# Reviewing a nanobody against a DUF6950 domain-containing protein

The target is a DUF6950 domain-containing protein from Burkholderiales, and the sequence used may be one domain of it.

Target sequence: MLLPDYIAAHLDKPFEYGRLDCVLFVANWIKHKTGIDYLDGLPHWASERRALRIVKDMGGLEVAMDGRFERIHPNLAQDGHIALRRGGLMLFSGPHIVGPGLEQLEFVDRMEAECAWCF

The binder is a 124-residue nanobody (VHH), numbered sequentially along its chain rather than by an antibody scheme.

Starting design: QVQLVESGGGLVQAGGSLRLSCAASRRTAEIVAIAWFRQAPGKEREFVAKIIWSIGRTTYGDSVKGRFTISRDNAEYLVYLQMDSLKPEDTAVYYCAAQKIYSRDNSPEEYDYWGQGTQVTVSS

Predicted structure:
Amino acid sequence: MLLPDYIAAHLDKPFEYGRLDCVLFVANWIKHKTGIDYLDGLPHWASERRALRIVKDMGGLEVAMDGRFERIHPNLAQDGHIALRRGGLMLFSGPHIVGPGLEQLEFVDRMEAECAWCF
Amino acid sequence: QVQLVESGGGLVQAGGSLRLSCAASRRTAEIVAIAWFRQAPGKEREFVAKIIWSIGRTTYGDSVKGRFTISRDNAEYLVYLQMDSLKPEDTAVYYCAAQKIYSRDNSPEEYDYWGQGTQVTVSS
Repeated sequence: MLLPDYIAAHLDKPFEYGRLDCVLFVANWIKHKTGIDYLDGLPHWASERRALRIVKDMGGLEVAMDGRFERIHPNLAQDGHIALRRGGLMLFSGPHIVGPGLEQLEFVDRMEAECAWCF
Repeated sequence: QVQLVESGGGLVQAGGSLRLSCAASRRTAEIVAIAWFRQAPGKEREFVAKIIWSIGRTTYGDSVKGRFTISRDNAEYLVYLQMDSLKPEDTAVYYCAAQKIYSRDNSPEEYDYWGQGTQVTVSS
């Protein structure tokens, strides 16, 4: 599955912990591209509180990502690479980073990425 | 600020073709999607076509689907509207518009930047 098709399939889907959140959005993309399910073995969640506890137990998203993927400078990130912004994971797509918003996907200037990873 | 300039309007016979261009004055980080709207005399602005900048996904209004094609040229910061099989009912001022914040709603209020418009007249 190509990145534009993956993004298009989620354009109008609302944010919902355990169904479509920033971790699921990124993990499912990685699974489509690599066949590897990085959520395998993690507890299930369906709430913000549960999601935050799981992330906290992993040492935070930045630590969890560093333990799994190669960190790169955000300016070097290519389409489909992973960004961290304000505690949420997003995907690079052209001039933007893209992730689940309240009612539909949110597109944000890629310059707002705090960290980036390739895979 | 993003500025949008339309060109390519004119007079054409029914059944003919016309290509409109929309030039954006800045790089696209402030633009999530570009759309064409049209306004015939005495009518409200009508959504025509939309392209999401980073992924190339297109959406069309029912009245133009299959006849109009929206496309993008990254290198030139241009968006085109190819209009084929034109009908007198397509006569309108055509506007280029841009969304800064993505919205699936295609009402004019969801668009942040607007061009001045270009006239398309389709004669019988």

The site joins a helix near the target's N-terminus (P4, I7, A8) and the loop after it (L11, D12) with a stretch of strands and loops from S93 to D109. All three of the binder's CDR loops reach it. Every structure and outcome here comes from computational prediction, not measurement, and real binding may differ.

## 1. R57Y

The first candidate carries R57Y, which is predicted to enhance binding. In CDR2, the binder's R57 only grazes target A8, whereas Y57 lies against both A8 and L11. A broad aromatic ring probably suits these nonpolar side chains better than a flexible, charged arginine does. This becomes the best design so far, and Y57 is carried forward.

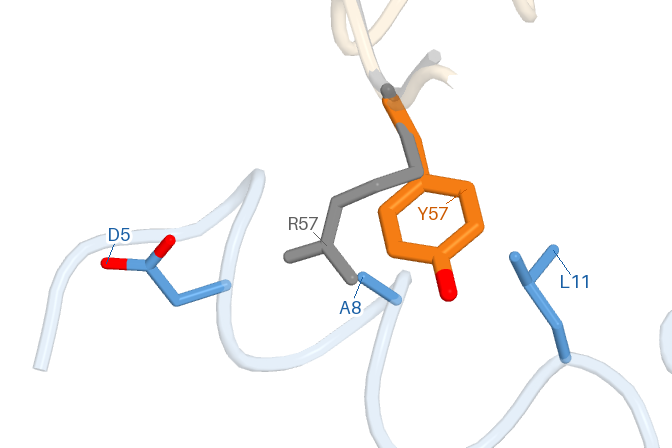
R57Y beside target D5, A8 and L11, with the old side chain in gray, the new one in orange and target residues in blue. These views use one predicted model apiece and draw its polar contacts as dashes; the text follows the consensus of the predictions, so the two can differ.

## 2. A29R

If A29R is made, the binder is expected to bind about equally well. In CDR1, A29 makes a backbone hydrogen bond to target H96 and rests against D109. Arginine keeps both, reaches P95 and forms a salt bridge with D109. The cost of desolvating and ordering a long charged side chain may offset these additions. The edit is not kept.

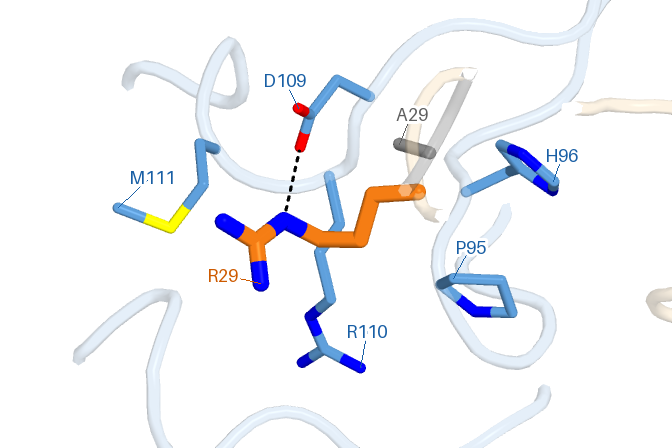
A29R with target P95, H96, D109, R110 and M111.

## 3. S103T

S103T makes no real difference to predicted binding. Serine at this CDR3 position only brushes target Q104, and so does threonine. The extra methyl group finds nothing new to touch, and S103 stays.

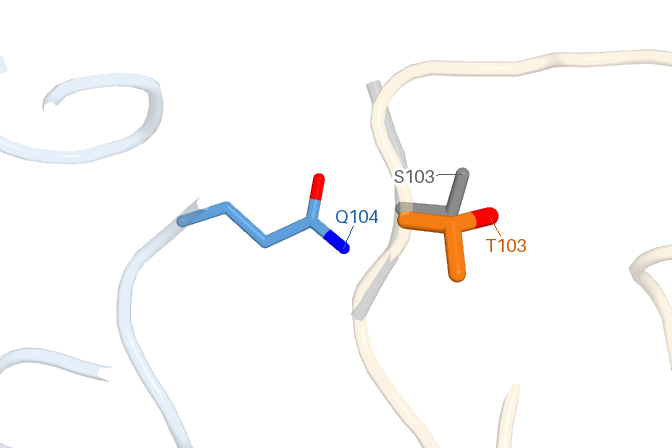
S103T next to target Q104.

## 4. V32I

The V32I variant loses predicted affinity. V32 of CDR1 sits against target F107. Isoleucine keeps that contact and reaches H96, but the binder's S54 loses contact with target S93. Both side chains are branched and hydrophobic, so the likely problem is size: even one more carbon may shift the surrounding loops. V32 is retained.

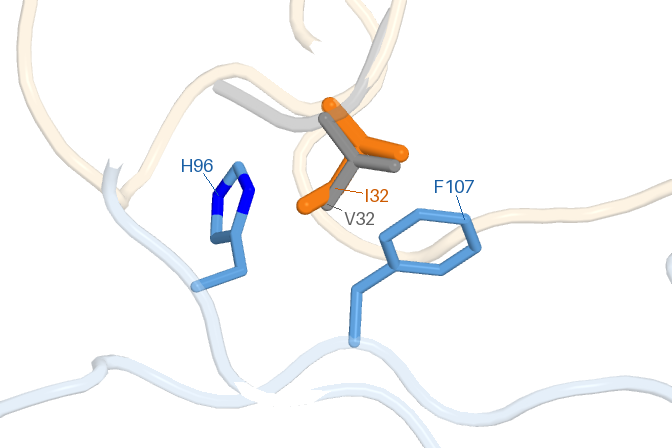
V32I with target H96 and F107.

## 5. A29S

A29S is computed to be about neutral for binding. Serine preserves the backbone hydrogen bond to target H96 and the contact with D109, and now also hydrogen bonds to D109. As with arginine, a polar partner for D109 brings no clear gain, perhaps because water serves that carboxylate just as well. Alanine stays.

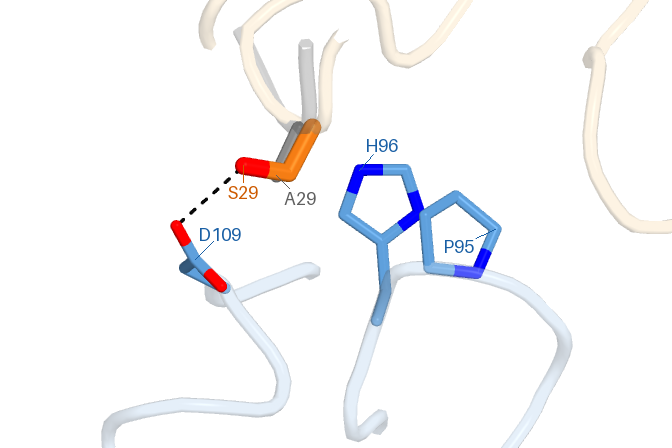
A29S with target P95, H96 and D109.

## 6. S103Q

It would seem that S103Q leaves predicted affinity about where it was. The longer glutamine turns a glancing contact with target Q104 into a hydrogen bond. A bond between flexible polar side chains may only replace the ones they make with water. The edit is not adopted.

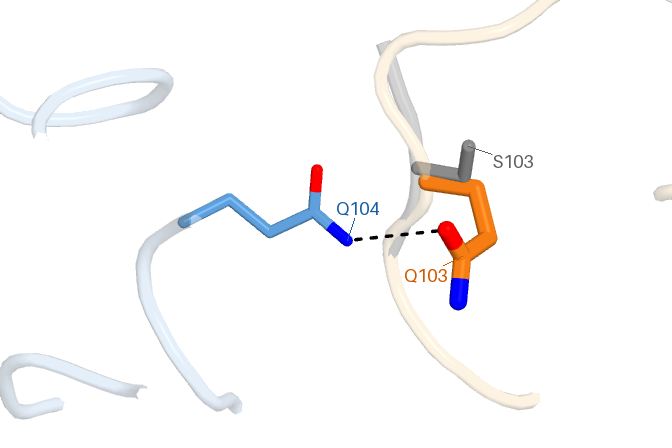
S103Q next to target Q104.

## 7. Y102M

Here Y102M is examined, and modelled binding is diminished. In CDR3, Y102 lies against target L11, Q104 and F107 and hydrogen bonds to D12. Methionine keeps the F107 contact and makes a backbone hydrogen bond to Q104, but no longer engages L11 or D12.

Elsewhere, the binder's A29 gains contact with target P95 and its I31 a backbone hydrogen bond to H96, while its S54 leaves S93. A slim nonpolar chain apparently cannot replace a ring with a polar tip, and Y102 stays.

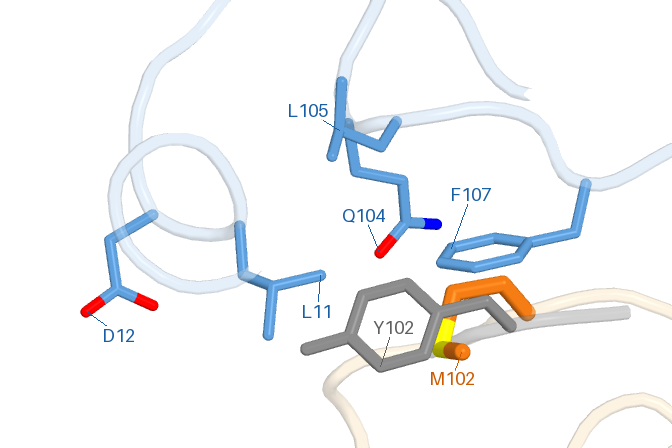
Y102M among target L11, D12, Q104, L105 and F107.

## 8. I52W

With I52W, the binder is predicted to bind far worse. I52 of CDR2 nestles against target L11 and F107. The tryptophan variant cannot be placed on the target with confidence, so its contacts are unknown. The indole is plausibly too bulky for a space that isoleucine fits, and the edit is dropped.

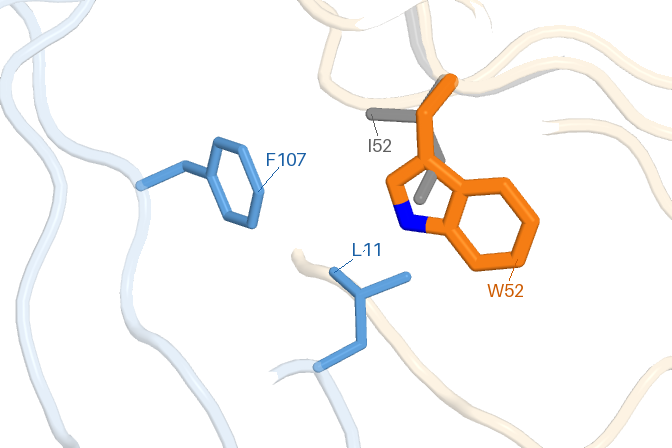
I52W with target L11 and F107.

## 9. I55D

I55D makes the binder much weaker in the prediction. I55, also in CDR2, covers P4, I7 and A8 on the target's helix. No reliable complex emerges with aspartate. It would offer less nonpolar surface and put a charge against side chains that cannot pair with it, which probably explains the loss. I55 is retained.

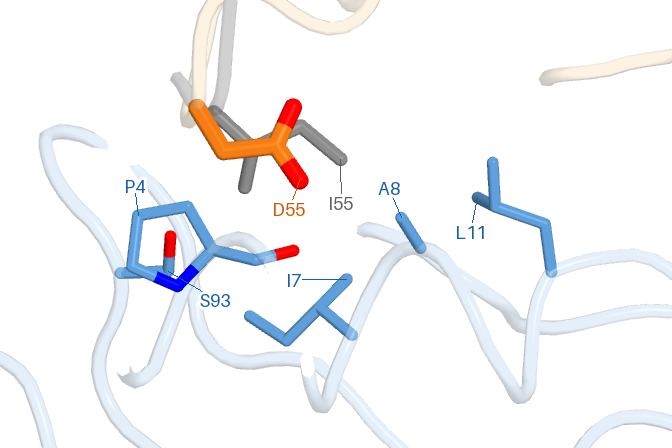
I55D laid onto the earlier design's pose, with target P4, I7, A8, L11 and S93.

## 10. Y102K

The Y102K variant loses affinity in the model. Like tyrosine, lysine touches target L11, Q104 and F107. It also forms a salt bridge with D12 and hydrogen bonds to Q104 and the backbone of L11.

The binder's I55 gains contact with target L11, and its R104 bonds to the backbone of E103. However, binder A29, S54 and R104 lose their contacts with target D109, S93 and D12, respectively. The new polar bonds do not seem to make up for the ring, and the edit is set aside.

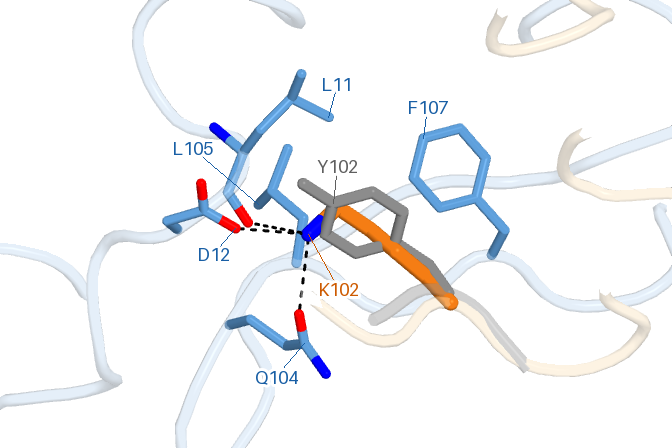
Y102K among target L11, D12, Q104, L105 and F107.

## 11. Y102R

Y102R is predicted to be unfavorable for binding. Arginine keeps tyrosine's contacts with target L11 and F107, forms a salt bridge with D12, and hydrogen bonds to Q104 and the backbone of L11. The binder's I55 also gains contact with L11.

Nothing is lost elsewhere, so the contacts alone do not explain the decline. Taken with methionine and lysine, it suggests that a rigid aromatic ring fits here better than a flexible chain, charged or not. Tyrosine stays.

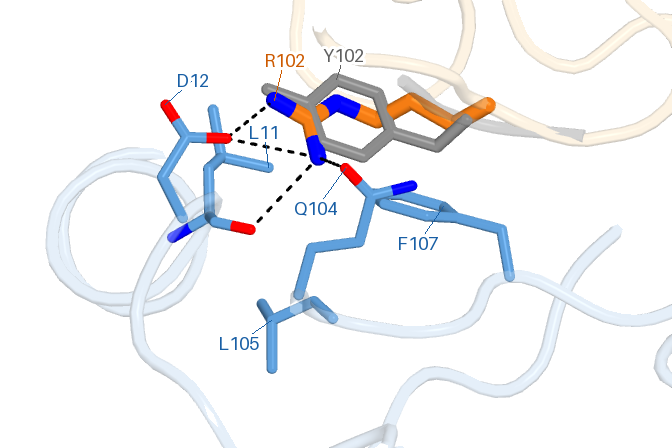
Y102R among target L11, D12, Q104, L105 and F107.

## 12. V32W

V32W appears to leave predicted affinity far lower. Valine's fit against target F107 gives way to a complex too uncertain to interpret. Tryptophan could in principle stack with phenylalanine, but this result and the one for isoleucine suggest there is no room. The edit is dropped.

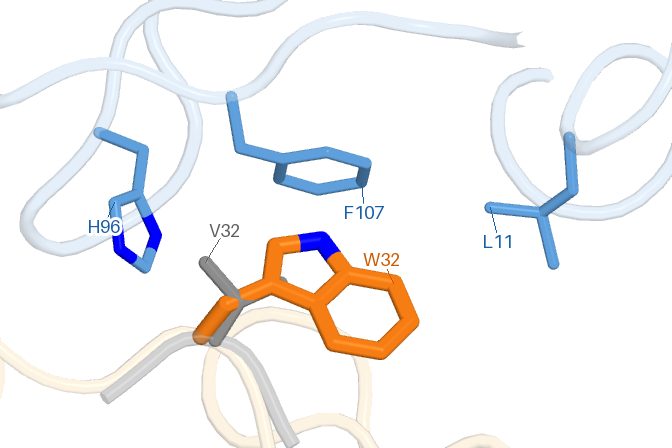
V32W with target L11, H96 and F107.

## 13. I55H

This candidate carries I55H, and computed binding is greatly diminished. Isoleucine covers target P4, I7 and A8, while the histidine variant finds no dependable placement. Histidine is mostly uncharged at neutral pH, so charge is probably not the whole problem at this position. Together with aspartate, it suggests that the helix prefers a nonpolar partner. I55 stays.

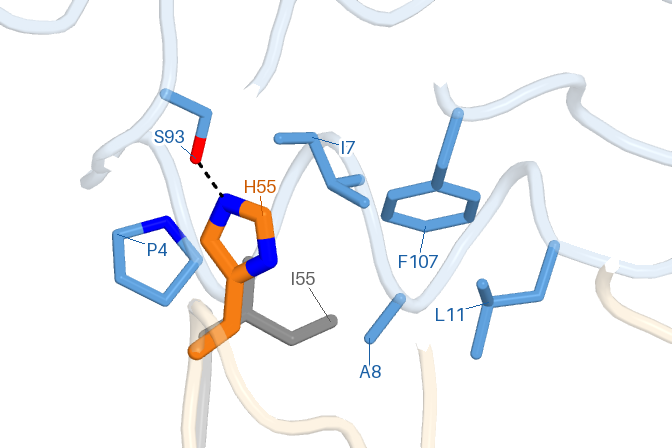
I55H with target P4, I7, A8, L11, S93 and F107.

## 14. Y102N

If Y102N is made, the binder is expected to bind far worse. No trustworthy arrangement of the complex is found. Asparagine can hydrogen bond, but is probably too short and polar to span target L11, Q104 and F107 and reach D12 as tyrosine does. The longer replacements at least keep contact with F107. Y102 is retained.

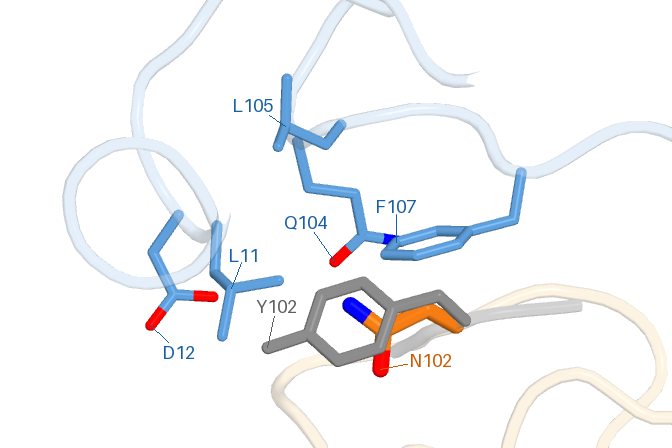
Y102N among target L11, D12, Q104, L105 and F107.

## 15. V32M

V32M makes predicted binding much poorer. Where valine meets target F107, methionine yields no convincing complex whose contacts could be compared. Flexibility does not seem to rescue a longer side chain, and every larger residue tried here does worse despite being hydrophobic. Valine stays.

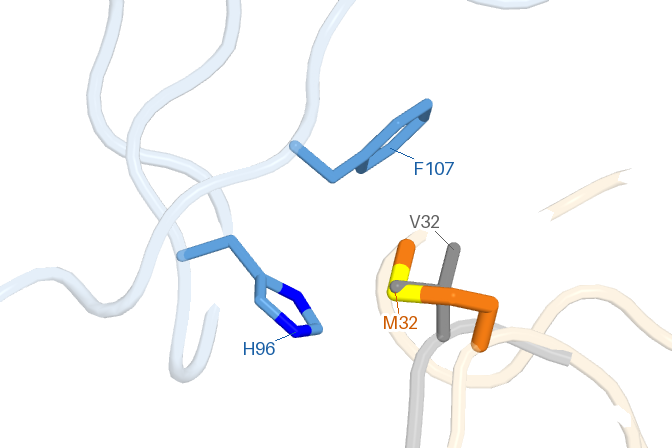
V32M with target H96 and F107.

## 16. I31Y

The I31Y variant gains predicted affinity. In CDR1, I31 only skims target H96, whereas Y31 makes a backbone hydrogen bond to it. The binder's T28 now meets target P95, and its R104 hydrogen bonds to the backbones of D12 and E103, although its S54 loses contact with S93.

The tyrosine ring has no evident target partner, so the benefit may be indirect, perhaps through the way CDR1 settles. The H96 bond alone is an incomplete explanation, since it also appears with Y102M. This candidate becomes the best design so far.

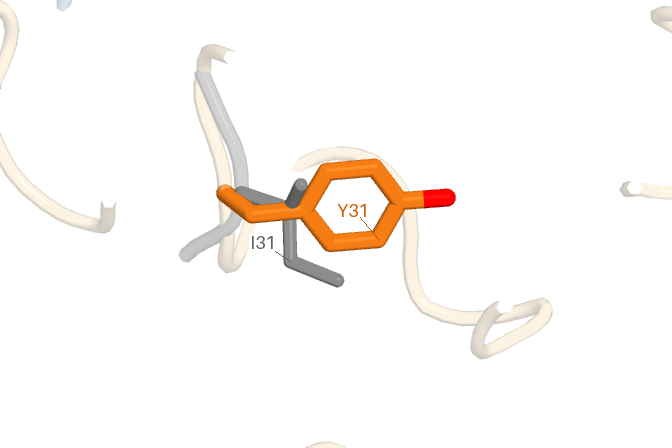
I31Y, with no target residue close enough to be drawn.

## The resulting design

The best design overall combines R57Y and I31Y. It is predicted to bind far better than the starting design, with moderate confidence in the modelled interface.

Final sequence: QVQLVESGGGLVQAGGSLRLSCAASRRTAEYVAIAWFRQAPGKEREFVAKIIWSIGYTTYGDSVKGRFTISRDNAEYLVYLQMDSLKPEDTAVYYCAAQKIYSRDNSPEEYDYWGQGTQVTVSS

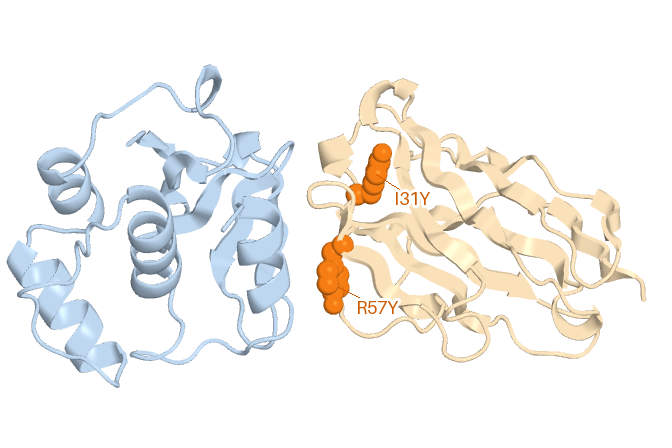
The whole final complex, with the target in pale blue, the binder in pale orange and the side chains that differ from the start as orange spheres.

## What this target wants from a binder

The predictions favor close nonpolar coverage of target L11, F107 and the helix face of P4, I7 and A8. On the binder, that means a small valine at 32, aliphatic isoleucines at 52 and 55, and tyrosine at 57 over A8 and L11. Position 102 does best with tyrosine, which joins nonpolar contact with a hydrogen bond to target D12. Tyrosine is also favored at 31, though the reason is less clear.

Around this core, binder residues 29 and 31 hold target H96 through backbone hydrogen bonds. The binder's R104 bonds to target D12, E103 and Q104, but no edit tests its importance. Positions 29 and 103 tolerate the replacements tried without clear gain.

The predictions argue against enlarging position 32, putting a bulky ring at 52, making 55 polar or charged, and giving up the aromatic ring at 102. On this surface, they favor a well-fitted side chain over an added salt bridge or side-chain hydrogen bond.